# Substitutions in a nanobody directed at RsfS

The target was the ribosomal silencing factor RsfS from Cytophagia: MKEKNQLVNSKKLSNIIAKSMKDKKAKEVSIINLEKIKNSICDYFVICSGNSGIQIDSIAENIEKKVFENTNEKPWKKEGEFNKEWLILDFVNVVAHIFLKEKRYHYNLDKLWGDGNNIIEK

The starting binder was a 120-residue nanobody (VHH): QVQLQESGGGLVQPGGSLRLSCAASGSIKGALILGWYRQDPGKGRELVALISSIGGTNYAGSVKGRFTISRDNAKNTVYLEMSSLKPEDTAVYYCNAVMSVSGYNVGEFWGQGTQVTVSS

Here is the predicted structure of the unmutated complex.
Amino acid sequence: MKEKNQLVNSKKLSNIIAKSMKDKKAKEVSIINLEKIKNSICDYFVICSGNSGIQIDSIAENIEKKVFENTNEKPWKKEGEFNKEWLILDFVNVVAHIFLKEKRYHYNLDKLWGDGNNIIEK
Amino acid sequence: QVQLQESGGGLVQPGGSLRLSCAASGSIKGALILGWYRQDPGKGRELVALISSIGGTNYAGSVKGRFTISRDNAKNTVYLEMSSLKPEDTAVYYCNAVMSVSGYNVGEFWGQGTQVTVSS
Repeated sequence: MKEKNQLVNSKKLSNIIAKSMKDKKAKEVSIINLEKIKNSICDYFVICSGNSGIQIDSIAENIEKKVFENTNEKPWKKEGEFNKEWLILDFVNVVAHIFLKEKRYHYNLDKLWGDGNNIIEK
Repeated sequence: QVQLQESGGGLVQPGGSLRLSCAASGSIKGALILGWYRQDPGKGRELVALISSIGGTNYAGSVKGRFTISRDNAKNTVYLEMSSLKPEDTAVYYCNAVMSVSGYNVGEFWGQGTQVTVSS
């Protein structure tokens, strides 16, 4: 049996996610294009920072809502648990990352996942 | 649920070289961040080097230019090439993996550590 919610262009999905993050006042919103990276697990990362666990949860909820409204896609969900410092919403070809600000600085993510040519700041 | 096991530590003279290896029990291809940390007795762990899923790296200032982190996804192994070793590099070195596990979660996994001692 073939089940199909909706086929969505990964670039469009990444932009929907970034806008959803900004709607909830997320900071440092970036889209990282991974399409040209050999053996990458997805096409795009969309990354942002929040100031608190409450804001991070709000950002994640808005992303789920807006993506579903526009594409009929839902992310995988963990049963019963949230990571209050780093959340991931996995839409297969696009993965959203929501960091507590301090956790993001620890890793210097733009350097780790960007090469200076594949990052779009929003 | 990945298990990490470090090896390659030991005693080395100042100016010497060592290669640390960290074998993972499962695939590291999807790891978001892999890294090496080190720890002196009674102190917190200090970041040494990180490598991302796309090969980007970051090093602590004290080791930059002397240490190189790399990953071999086919062998599920992370390496730390250490050269020009100094007595202050003496520590237990820990491998670290940050991976998506399920749903919204990011899991952080640590090895048991390997001792590096730099002594004249």

The site on RsfS comprised a helical patch (H106, Y107, L109, K111, L112, W113), strand residues (F45, W76, K77, E79, W86, D90, H97) and loop residues (I37, K38, I41, F82, V92, N108). Residues were numbered sequentially along each chain, without an antibody numbering scheme.

All structures and all effects of sequence changes were inferred from computational predictions, and none was measured. Each variant was built on, and compared with, the working design, meaning the best sequence up to that point. The starting nanobody filled that role first, although it could not be placed on the target with confidence.

## 1. G56R+N58S+S102K

G56R+N58S+S102K left the binder's predicted hold on the target about as it was. The variant added a long, positively charged side chain to each of CDR2 and CDR3, and shortened the polar residue at CDR2 position 58. Neither sequence had a reliable binding mode, so no contacts could be assigned. The starting sequence remained the working design.

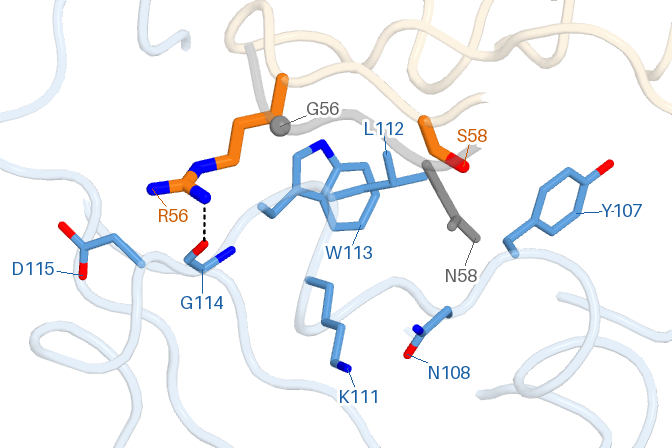
G56R and N58S are shown with the old side chains in gray, the new in orange, and target residues including Y107, K111, L112 and D115 in blue. The close-ups each come from a single predicted structure, whose polar contacts are dashed; the text counts only contacts that most of the models share.

## 2. T57P

With T57P, the binder was predicted to bind more loosely. Proline restricts the backbone and removes an amide hydrogen, which may have disturbed this part of CDR2. The complex was too uncertain to support an explanation from contacts, and T57 was retained.

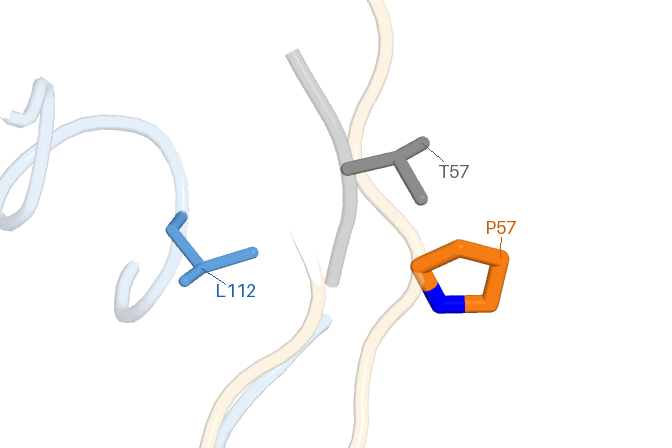
T57P is shown with target L112.

## 3. S52V+S53L

After S52V+S53L, computed binding was reduced. Two small polar residues in CDR2 became hydrophobic and lost their hydroxyl groups. Such side chains generally help only when they can be buried against a matching surface, and no dependable placement showed whether these were. Both serines stayed.

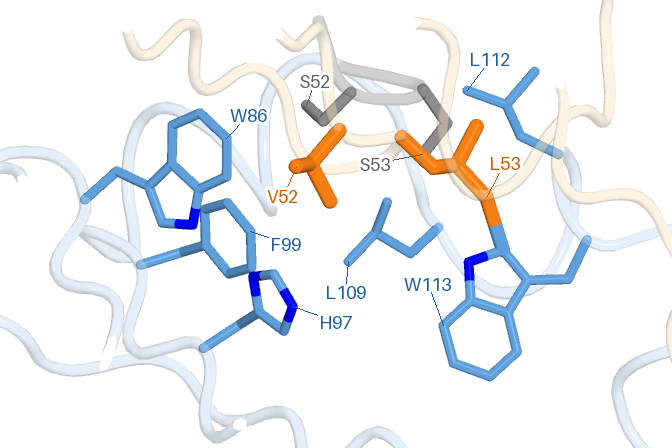
S52V+S53L is shown with target W86, H97, F99, L109, L112 and W113, with the old binder superimposed on the new pose.

## 4. I33N

Following I33N, the binder was expected to bind more weakly. The substitution exchanged a branched hydrocarbon in CDR1 for a polar amide. The loss of hydrophobic surface was a possible cause, but the binder's position was unresolved both before and after. I33 was kept.

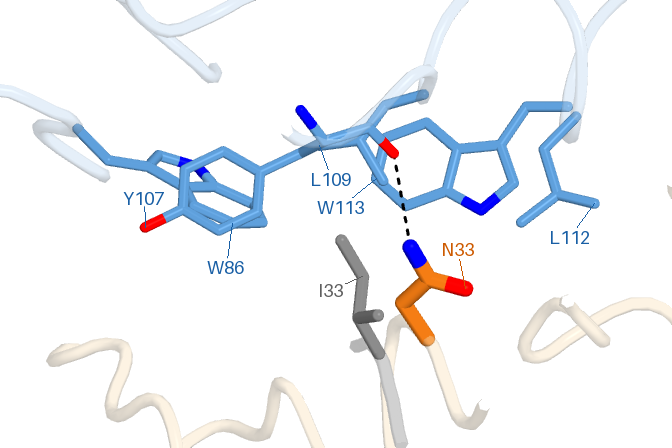
I33N is shown with target W86, Y107, L109, L112 and W113.

## 5. S52I+N58Q+Y104W

In models of the complex, S52I+N58Q+Y104W bound less favorably than the working design. All three side chains grew, two in CDR2 and one in CDR3. No trustworthy interface emerged, and the decline could not be traced to any one of them. The variant was dropped.

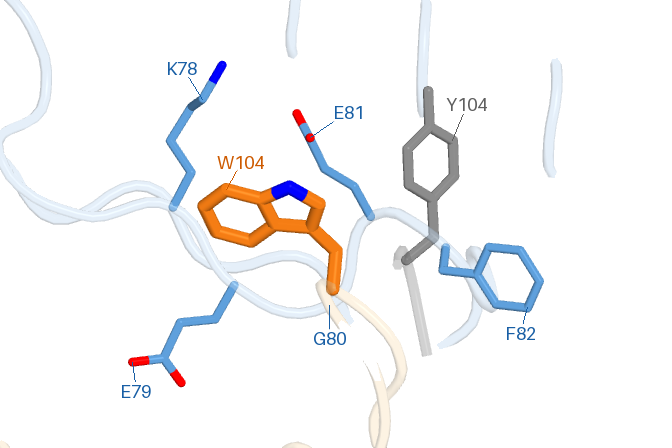
Y104W is shown with target K78 through F82, with the old binder superimposed on the new pose.

## 6. S52N+G56K

S52N+G56K was predicted to make a worse binder. Within CDR2, an amide replaced a hydroxyl and a lysine replaced a flexible glycine. There were again no reliable contacts to interpret. Valine, isoleucine and asparagine at binder position 52 had each appeared in a poorer variant, hinting that serine suited it, though none was tested alone. Neither substitution was kept.

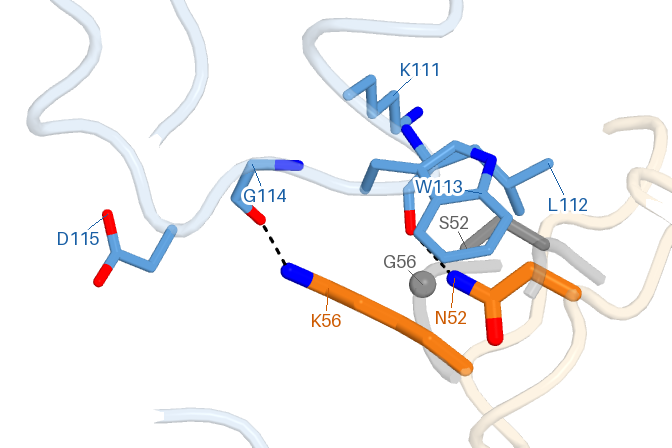
S52N+G56K is shown with target K111 through D115.

## 7. L50Y+V98L+E108H

L50Y+V98L+E108H left the modelled hold on the target looser. The variant put a phenol ring into CDR2, while in CDR3 it enlarged a hydrophobic residue and removed a negative charge. Its placement stayed uncertain, so the result had no structural explanation. The working design was unchanged.

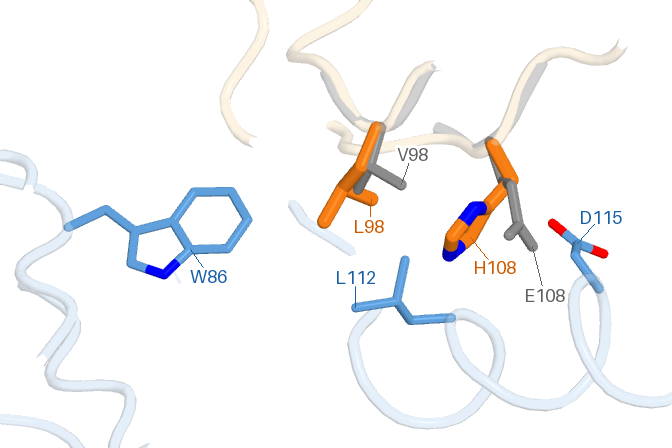
E108H and V98L are shown with target W86, L112 and D115, with the old binder overlaid on the new pose.

## 8. Y104D

With Y104D, the binder was computed to bind more loosely. A broad aromatic side chain in CDR3 became a short acidic one, which offers less packing surface and is costly to bury. Without a settled binding mode, either explanation was conjecture. Y104 was retained.

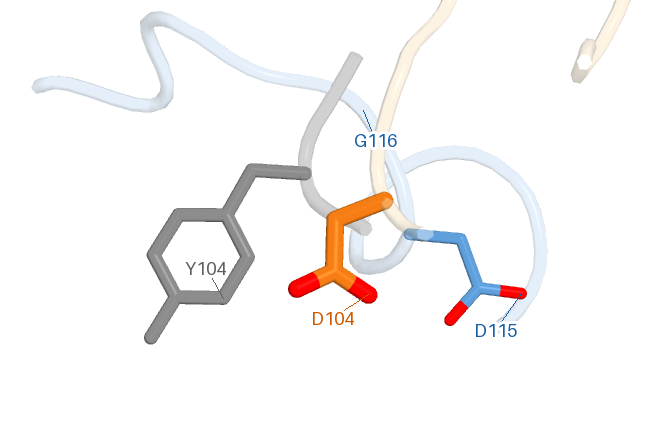
Y104D is shown with target D115 and G116, with the old binder overlaid on the new pose.

## 9. G103R

After G103R, predicted binding improved. With glycine at this CDR3 position the binder had lacked a defined placement, whereas the arginine formed a hydrogen bond to the backbone of target D90, a strand residue.

Arginine carries hydrogen-bond donors at the end of a long side chain, and that reach may have given CDR3 a foothold. Although D90 is acidic, the modelled bond was to its main chain and was no evidence of a salt bridge. Replacing glycine may also have stiffened the loop. G103R entered the working design.

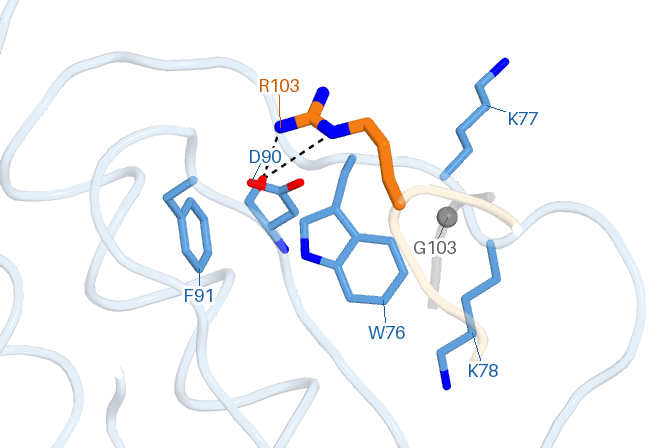
G103R is shown with target W76, K77, K78, D90 and F91.

## 10. G30N+N105Y

Following G30N+N105Y, the binder was predicted to bind much more strongly. In CDR1, G30 had only grazed target I41, and N30 made no consistent contact. In CDR3, N105 had hydrogen-bonded to the backbone of target E79 and E81. Y105 kept those bonds, added one to the backbone of target G80, and lay against the whole stretch from E79 to F82, as a broad ring with a polar tip is well suited to do.

Other contacts shifted too. Binder I33 gained packing against target W113, and binder V98 against target Y107. Binder L32 lost target W113, while binder N58 lost its hydrogen bond to the backbone of target Y107 and its contact with target L112.

The tyrosine made the more visible change, but an effect of N30 on the shape of CDR1 could not be separated from it. Both substitutions were carried forward.

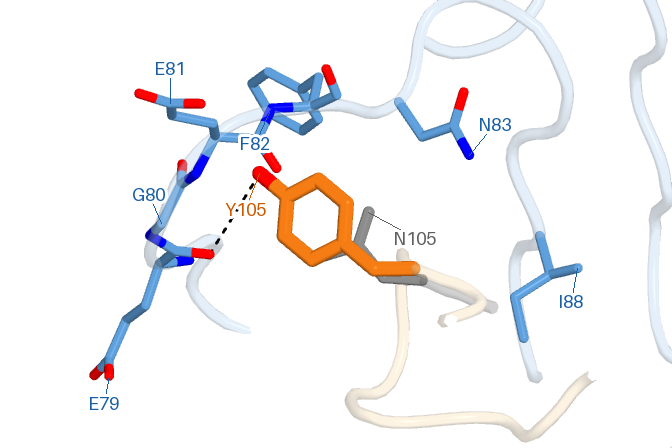
N105Y is shown with target E79 through N83 and I88.

## 11. L32F+L50F+Y105P

In models of the complex, L32F+L50F+Y105P bound more favorably than the working design. In CDR1, L32 had rested against target W86 alone, while F32 reached target F45, W86, L109 and W113. In CDR2, F50 kept the leucine's contacts with target Y107 and L112 and added target H106. The larger, flat rings plausibly fitted this aromatic-rich surface better than leucine had.

CDR3 gave up contacts. P105 had no steady partner, so the tyrosine's hydrogen bonds and packing along target E79 to F82 disappeared. Binder R103 lost its packing against target W76, and binder Y104 its hydrogen bond to target E64. In CDR1, I33 also lost target W86.

The net gain suggested that the new aromatic packing outweighed these losses, though proline might also have helped by constraining CDR3. All three substitutions entered the working design.

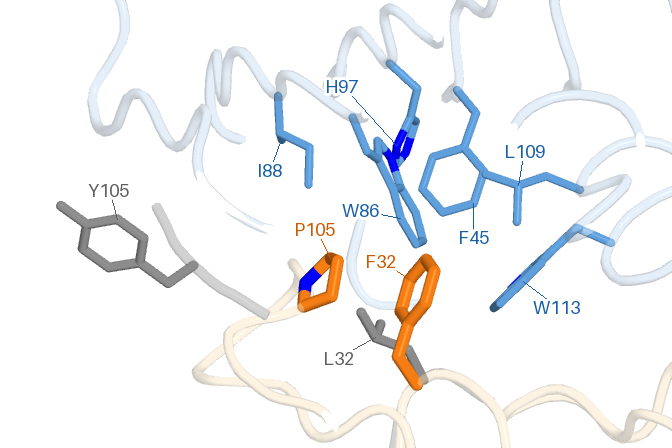
Y105P and L32F are shown with target F45, W86, I88, H97, L109 and W113, with the old binder superimposed on the new pose.

## 12. F50M+I54L

F50M+I54L was predicted to make a far worse binder. Both CDR2 positions kept their partners: M50 met target H106, Y107 and L112, and L54 met target I37 and W113. The contacts therefore did not explain the drop. Flexible methionine may have fitted less well than a rigid ring, or leucine's different branching may have spoiled the fit at position 54. The variant was set aside.

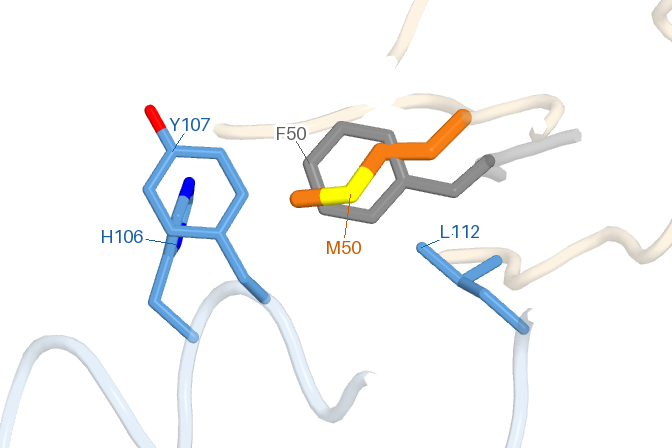
F50M is shown with target H106, Y107 and L112.

## 13. F50W

F50W left the predicted hold on the target far looser. Tryptophan touched the same target residues as phenylalanine, namely H106, Y107 and L112, so the contacts gave no reason for the loss. Because this substitution came alone, it showed that aromatic character was not sufficient here. The indole may have been too bulky or awkwardly shaped for the space against the helical patch. F50 stayed.

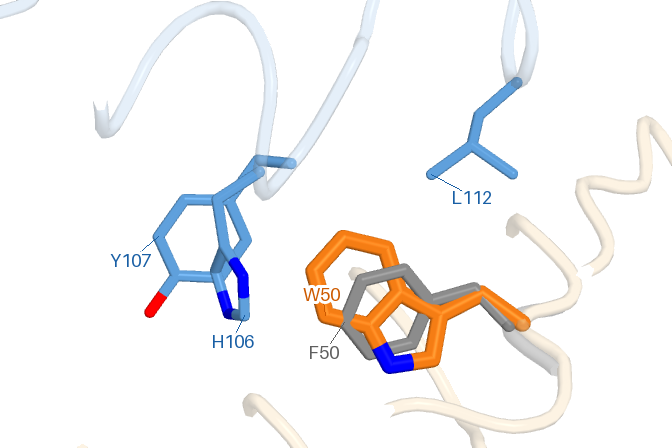
F50W is shown with target H106, Y107 and L112.

## 14. F32V+F50L+R103I

With F32V+F50L+R103I, the binder was expected to bind much more loosely. V32 kept only target W113, losing F45, W86 and L109, and the return to L50 gave up target H106. Binder R103 had by then only brushed target D90 and V92, and I103 made no lasting contact.

The decline was consistent with smaller side chains leaving the aromatic surface underfilled, although a cost from losing the arginine could not be excluded. None of the three was adopted.

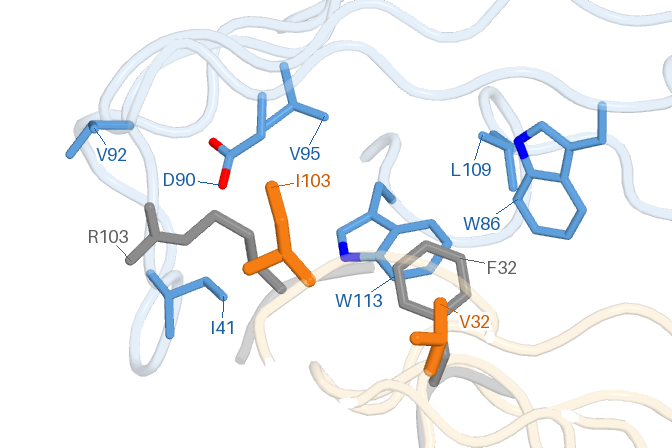
F32V and R103I are shown with target residues including W86, D90, V92, L109 and W113.

## 15. G56H

After G56H, computed binding was reduced. In CDR2, G56 had made only marginal contact with target L112. H56 packed against target L112 and D115 and hydrogen-bonded to the backbone of target G114, so the variant fared worse despite gaining contacts. Glycine may have allowed a backbone conformation or a close approach that a larger residue hindered. G56 was retained.

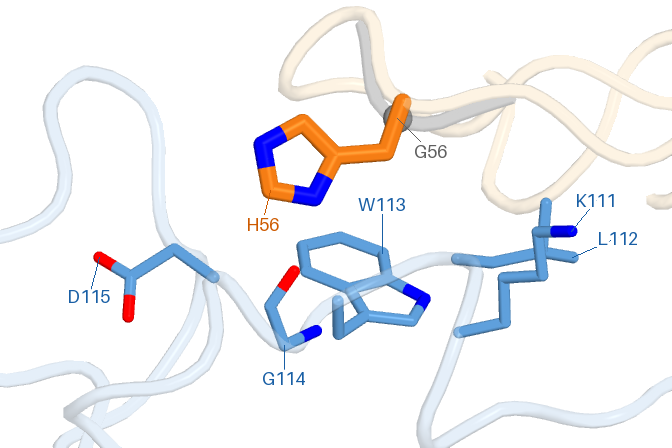
G56H is shown with target K111 through D115.

## 16. N58L+Y104F

Following N58L+Y104F, the binder was predicted to bind about as strongly as before. In CDR2, N58 had lain against target K111, and L58 reached target N108 as well. In CDR3, Y104 had skimmed target W76, K77 and E79, whereas F104 packed against target K77, I88 and D90. A close approach of like charges between binder K64 and target K111 also disappeared.

These apparent gains brought no net benefit, perhaps because the more hydrophobic side chains met mostly polar or charged partners. The working design stayed as it was.

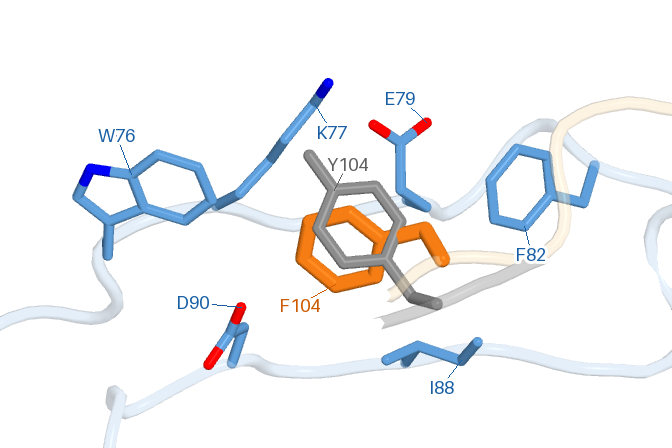
Y104F is shown with target W76, K77, E79, F82, I88 and D90.

## The resulting design

The best design was variant 11, which differed from the start by G30N+L32F+L50F+G103R+N105P. It was predicted to bind far better than the starting nanobody, and its interface was modelled with confidence.

Its sequence was: QVQLQESGGGLVQPGGSLRLSCAASGSIKNAFILGWYRQDPGKGRELVAFISSIGGTNYAGSVKGRFTISRDNAKNTVYLEMSSLKPEDTAVYYCNAVMSVSRYPVGEFWGQGTQVTVSS

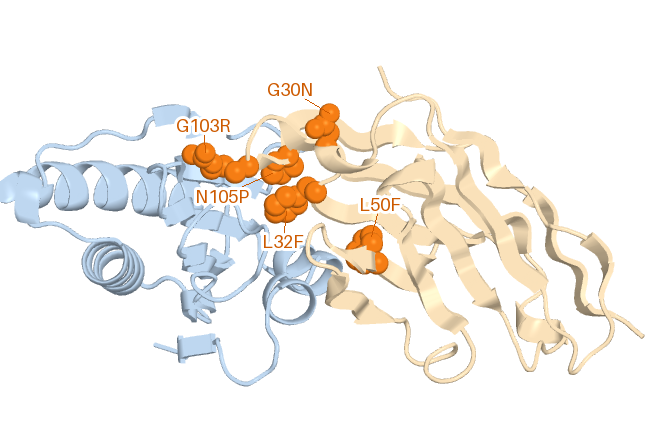
The whole final complex is shown with the target in pale blue, the binder in pale orange, and the side chains that differ from the start as orange spheres.

## What the predictions favored against RsfS

The predictions favored well-fitted hydrophobic side chains from CDR1 and CDR2 against the target's helical patch and neighboring aromatics. Binder F32 spanned target F45, W86, L109 and W113, and binder F50 covered target H106, Y107 and L112. Binder I33 lay against target Y107, L112 and W113, and binder I54 against target I37 and W113. Polar groups supplemented this core, with binder S52 hydrogen-bonding to the backbone of target L112 and framework Y37 to target H106. Binder N58 and E108 added packing against target K111 and F82, respectively.

The preferred binder thus had phenylalanine at 32 and 50, isoleucine at 33 and 54, a small hydroxyl at 52 and glycine at 56. Arginine at 103 helped when introduced, although it made little contact in the final complex. The evidence for positions 32, 52 and 54 came only from combined substitutions and was correspondingly less direct.

Single substitutions argued against tryptophan at 50 and histidine at 56 and, in the starting sequence, against asparagine at 33, proline at 57 and aspartate at 104. Variants that traded the phenylalanines for non-aromatic residues also fared much worse. Extra contacts outside the core did not reliably improve predicted binding, which appeared to depend more on how well side-chain shape matched the target's aromatic surface.